# Reading a minibinder interface on a Coriobacteriia methyltransferase

The surface this binder covers is a mostly helical patch of 3-demethylubiquinone-9 3-methyltransferase from Coriobacteriia, where hydrophobic side chains lie among aspartates, beside loops bearing serine and arginine. The 63-residue minibinder meets it with its second and third helices.

Target sequence: MRDNEHSQYQTVLPGDTGAPEYGELQHLVDGLFEDDPKRLVSKIDVLVRADIEGICGDLREVVDLLPGGRYTRRRLCDQMNSIITAHGWGYSYGTVY

Starting binder: SMRELIRFAERVTRAAGSDDGLVLAYRRILRYINAQPLSGAEKRELMLQAGAILRQAEEERAQ

Nothing here is measured in a lab: every structure and outcome is a computed prediction. Each variant makes one swap in the parent, the best design so far, and a swap is carried forward only if its variant becomes the new parent.

## 1. R55D

Would R55D make a stronger or weaker binder?

Prediction: Neither; it is comparable to the parent. On helix 3, R55 sits near the like-charged target R39. Aspartate hydrogen-bonds to target S42 but approaches target D45, perhaps trading one repulsion for another.

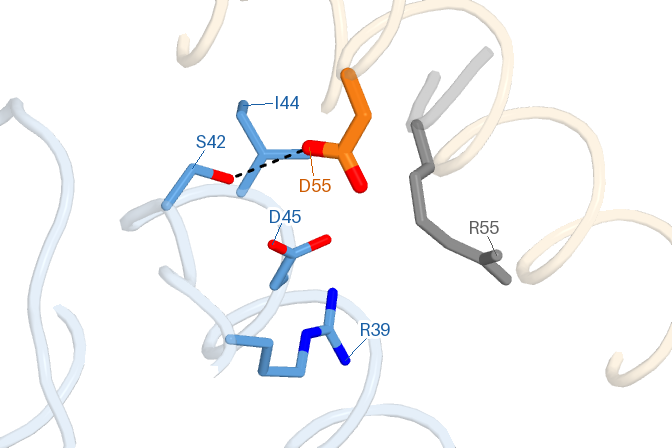
R55D, with the old side chain gray, the new one orange, and target R39, S42, I44 and D45 blue. Throughout, dashed lines are the polar contacts of just the one model drawn; some don't hold up in repeat predictions, and the text doesn't count them.

## 2. M47I

Is the M47I variant worse at binding than the parent?

Prediction: No, it is far better, and becomes the parent. Methionine on helix 3 touches target D51 and I52, while isoleucine here touches only I52. A stiffer, branched side chain may fit better, though the contacts alone don't explain the gain.

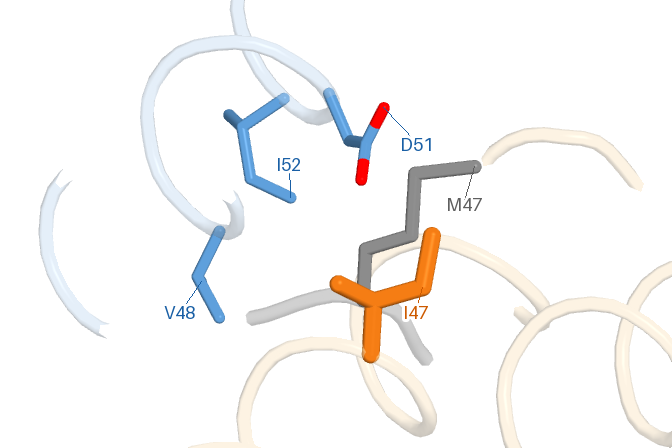
M47I beside target V48, D51 and I52.

## 3. E59D

What does E59D do to binding?

Prediction: It leaves binding about unchanged. E59 on helix 3 has no lasting contact with the target. Aspartate forms a salt bridge with target R70, but such pairs often add little when exposed to water.

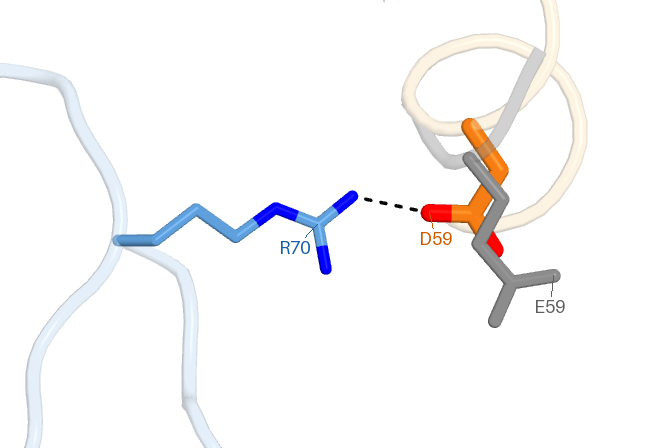
E59D beside target R70.

## 4. L30V

Does L30V reduce affinity for the target?

Prediction: No, affinity seems to increase, and this variant becomes the parent. Leucine on helix 2 rests against target D51, which valine only grazes. The smaller side chain may leave that charged group more room. Binder E58 also loses an unfavorable approach to target D45.

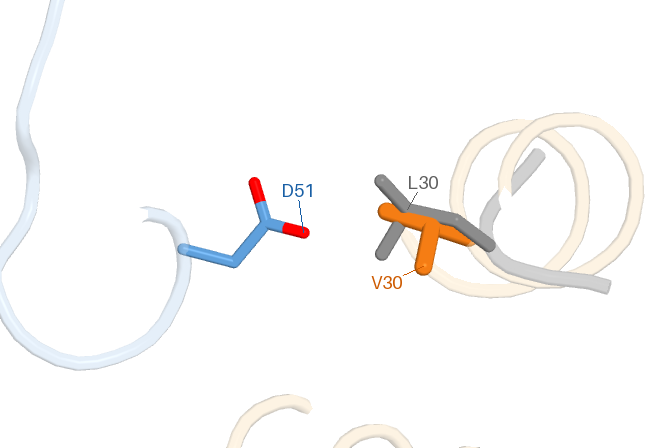
L30V beside target D51.

## 5. G51M

What's the binding verdict on G51M?

Prediction: Unfavorable, with much weaker binding. Binder G51 on helix 3 just brushes target I44 and V48. With methionine, the binder cannot be placed reliably, possibly because a long side chain has no room there.

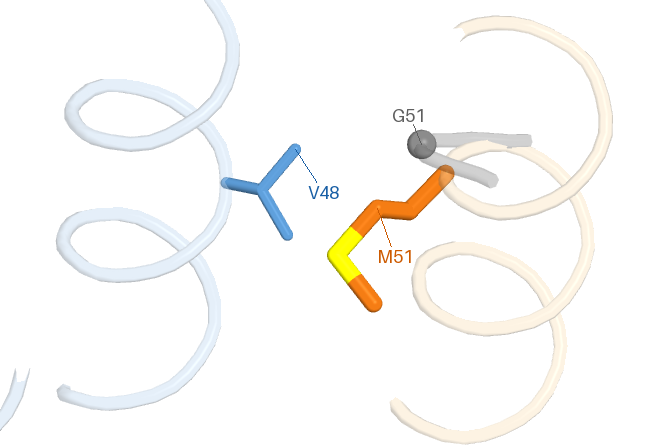
G51M beside target V48.

## 6. Y26R

With Y26R, would the binder be stronger or weaker?

Prediction: Much weaker. Y26 on helix 2 lies against target L47, V48 and D51 and hydrogen-bonds to that aspartate. Arginine yields no dependable model of the complex, suggesting that a positive charge cannot replace the ring's fit.

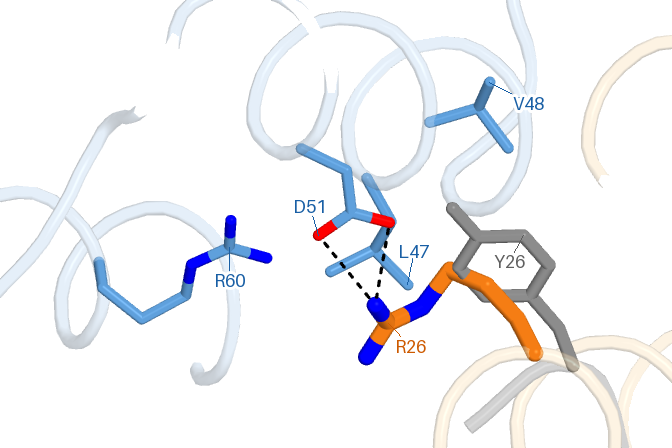
Y26R beside target L47, V48, D51 and R60.

## 7. L48Y

Does the L48Y variant bind worse than the parent?

Prediction: Yes, it does. Either side chain on helix 3 contacts target I52, but with tyrosine, binder I47 loses its own contact there. The larger ring may displace its neighbor.

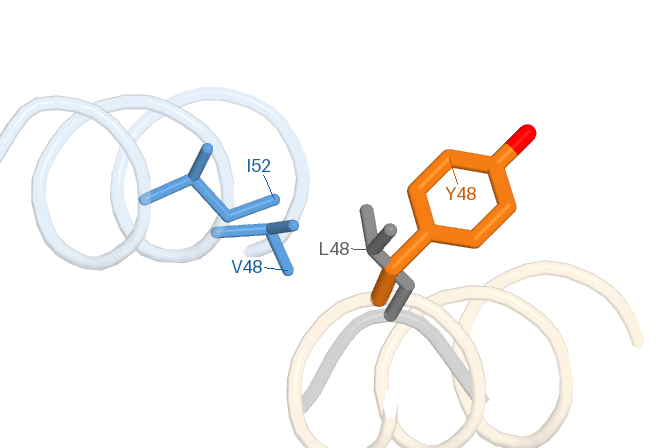
L48Y beside target V48 and I52.

## 8. R55N

How does R55N affect binding?

Prediction: It impairs binding. In this parent, R55 touches target I44 and forms a salt bridge with target D45, despite nearby target R39 and R70. Asparagine keeps the I44 contact and hydrogen-bonds to target S42 and D45. Losing the bridge, which was absent when R55D was tried, may be the cost.

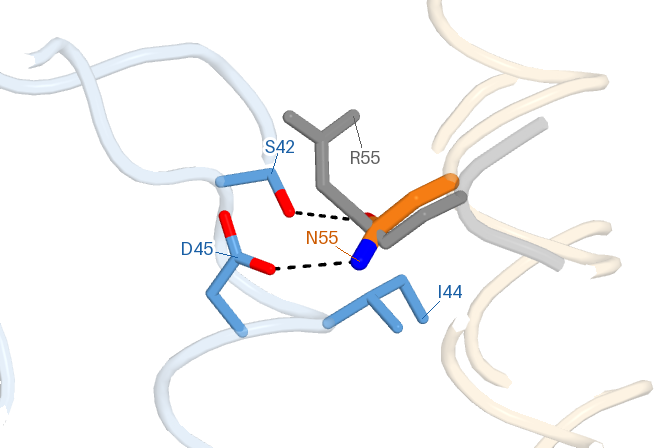
R55N beside target S42, I44 and D45.

## 9. Y26F

Does Y26F lower the binder's affinity?

Prediction: Yes, affinity seems to fall sharply. Phenylalanine still meets target L47, V48 and D51 but lacks the hydroxyl that bonds to D51, so that bond probably matters greatly. Binder L54 and R55 also lose packing against target I44 and D45, respectively.

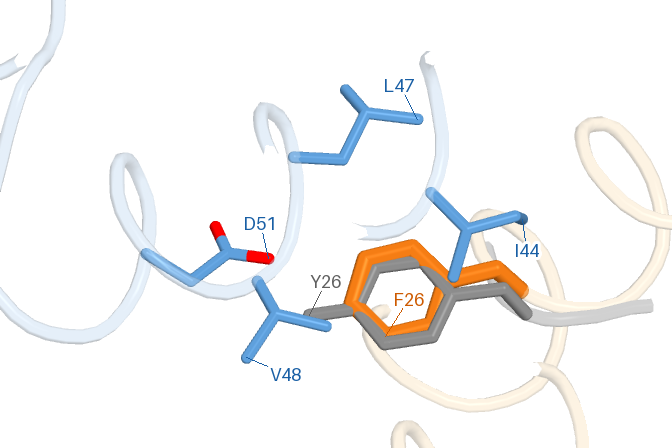
Y26F beside target I44, L47, V48 and D51.

## 10. E58Y

What's the verdict on E58Y?

Prediction: Unfavorable, with far weaker binding. E58 on helix 3 hydrogen-bonds to target S42 and meets target R70 through packing and a backbone hydrogen bond. Tyrosine keeps the R70 contacts and bonds to the backbone of target G69, but merely touches S42. The lost S42 bond may outweigh the new one.

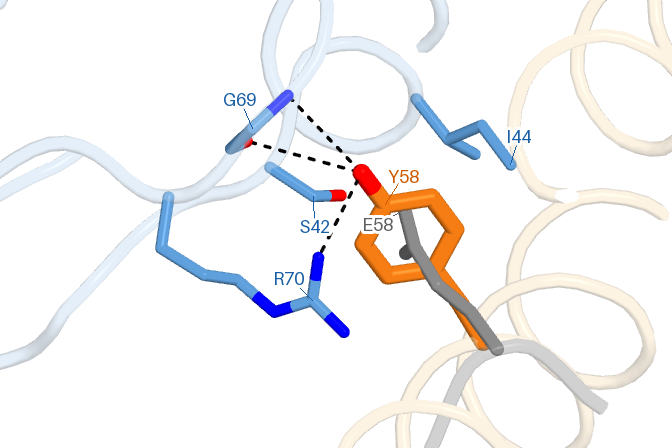
E58Y beside target S42, I44, G69 and R70.

## 11. R44V

If R44V is made, is the binder stronger or weaker?

Prediction: Neither; it is much as before. Arginine and valine on helix 3 both lean on target I52, so the charge appears dispensable.

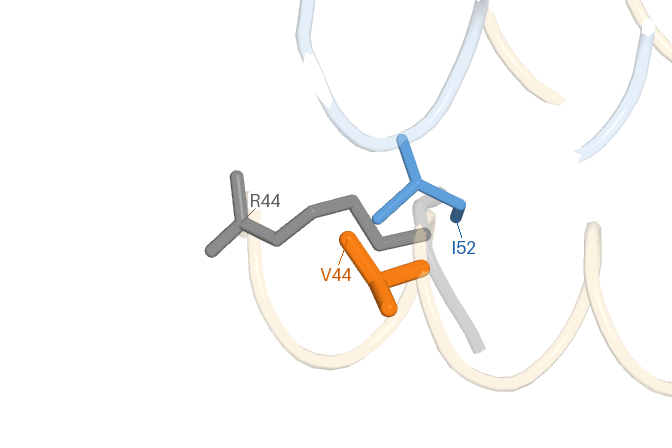
R44V beside target I52.

## 12. V23D

Is the V23D variant a poorer binder than the parent?

Prediction: No, it is about equivalent. V23 on helix 2 touches target K43. Aspartate keeps that contact and adds a salt bridge, whose benefit may be offset by the cost of shedding water.

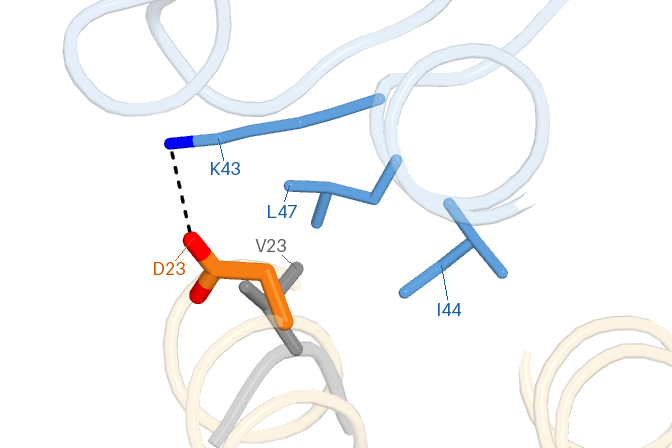
V23D beside target K43, I44 and L47.

## 13. E58A

What effect does E58A have on binding?

Prediction: It weakens binding. Alanine gives up glutamate's contacts with target S42 and R70, again suggesting that the S42 bond is useful. As with E58Y, binder R55 also stops packing against target D45.

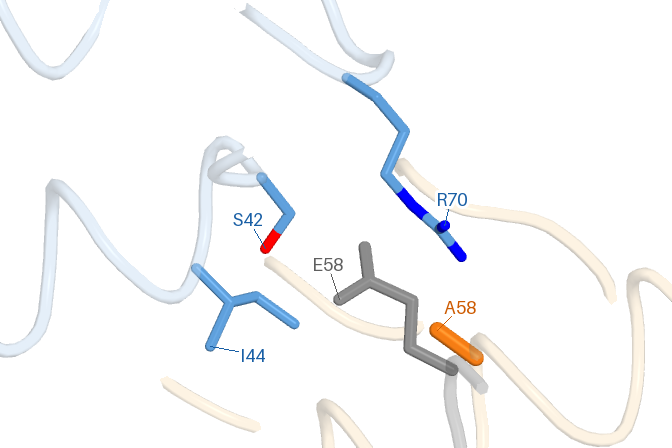
E58A beside target S42, I44 and R70.

## 14. L54Y

Does L54Y cost the binder affinity?

Prediction: Yes, affinity seems to decrease. Leucine and tyrosine on helix 3 both sit against target I44, so the contacts offer no clear explanation.

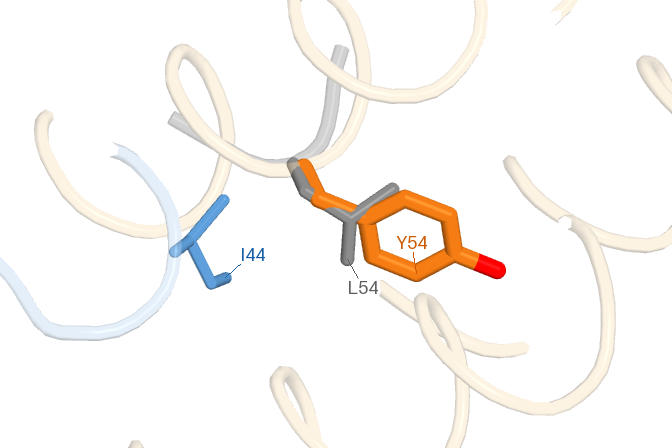
L54Y beside target I44.

## 15. L22Y

Where does L22Y leave binding?

Prediction: With no real change. Both side chains on helix 2 only skim target I44. Binder V23 and Y26 gain hydrophobic contacts while binder L54 loses its hold on target I44, shifts that may cancel.

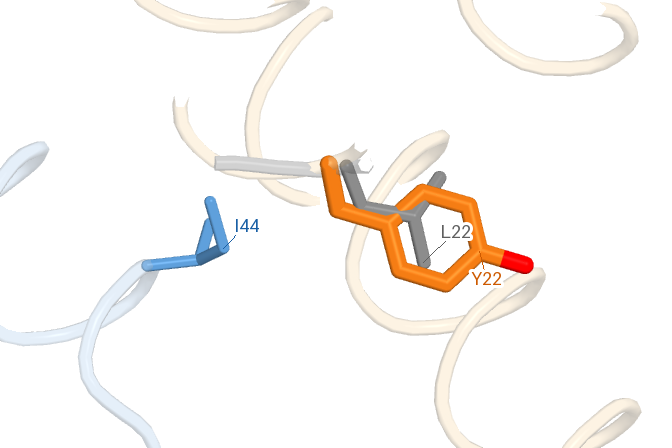
L22Y beside target I44.

## 16. R55Y

Would you expect R55Y to strengthen or weaken the binder?

Prediction: Weaken it greatly. Tyrosine hardly reaches target D45, giving up both arginine's salt bridge and its packing against target I44. That double loss may explain a steeper drop than with asparagine.

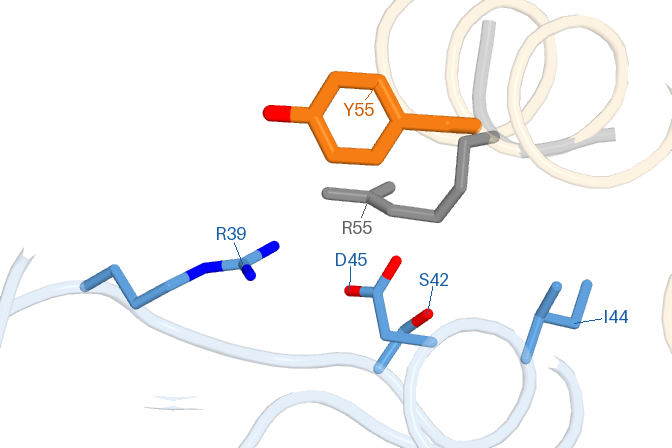
R55Y beside target R39, S42, I44 and D45.

## 17. E58L

Is binding worse with E58L than in the parent?

Prediction: Yes, far worse. Leucine settles against target I44 and abandons glutamate's bonds to target S42 and R70. Hydrophobic contact apparently cannot replace them.

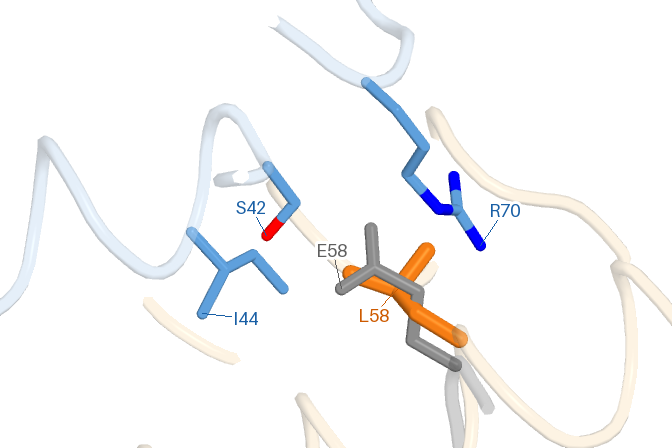
E58L beside target S42, I44 and R70.

## 18. R27Y

What does R27Y do to binding?

Prediction: It enhances binding, and this variant becomes the parent. R27 on helix 2 forms a salt bridge with target D64 but lies near the positive target K43. Tyrosine hydrogen-bonds to D64 and rests against it and target L47. It probably helps by adding packing and removing repulsion while keeping a polar link.

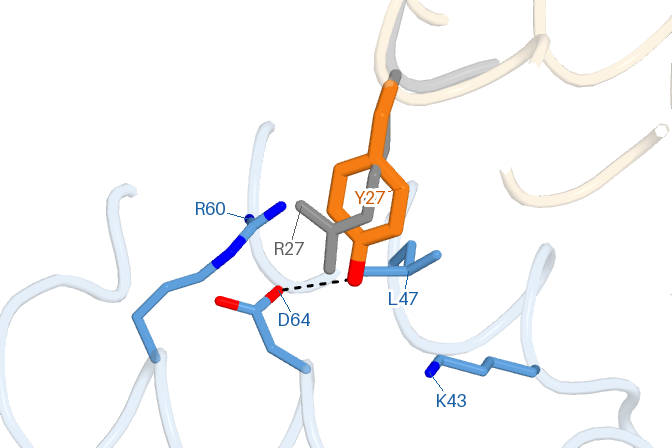
R27Y beside target K43, L47, R60 and D64.

## Which design ranks highest?

The best design carries M47I+L30V+R27Y. It is predicted to bind far better than the start, with a confidently modelled interface.

Final binder: SMRELIRFAERVTRAAGSDDGLVLAYYRIVRYINAQPLSGAEKRELILQAGAILRQAEEERAQ

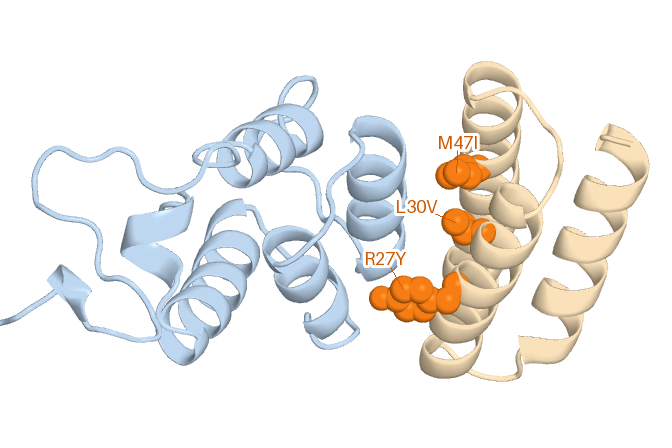
The whole final complex, target pale blue and binder pale orange, with side chains that differ from the start as orange spheres.

## What does this target want from a binder?

On binder helix 2, the predictions favor tyrosines that both pack and hydrogen-bond: Y26 for target L47, V48 and D51, and Y27 for target L47 and D64. They also prefer valine to leucine at binder position 30.

On helix 3, they favor aliphatic side chains, with I47 and L48 against target I52 and L54 against target I44. Binder R55 pairs with target D45, and binder E58 bonds to target S42. Binder positions 22, 23, 44 and 59 tolerate the swaps tried, and new salt bridges at 23 and 59 bring no predicted gain.

The predictions argue against methionine in place of binder G51, tyrosine at binder positions 48, 54, 55 or 58, and giving up the polar bonds that binder Y26, R55 and E58 make in the final design.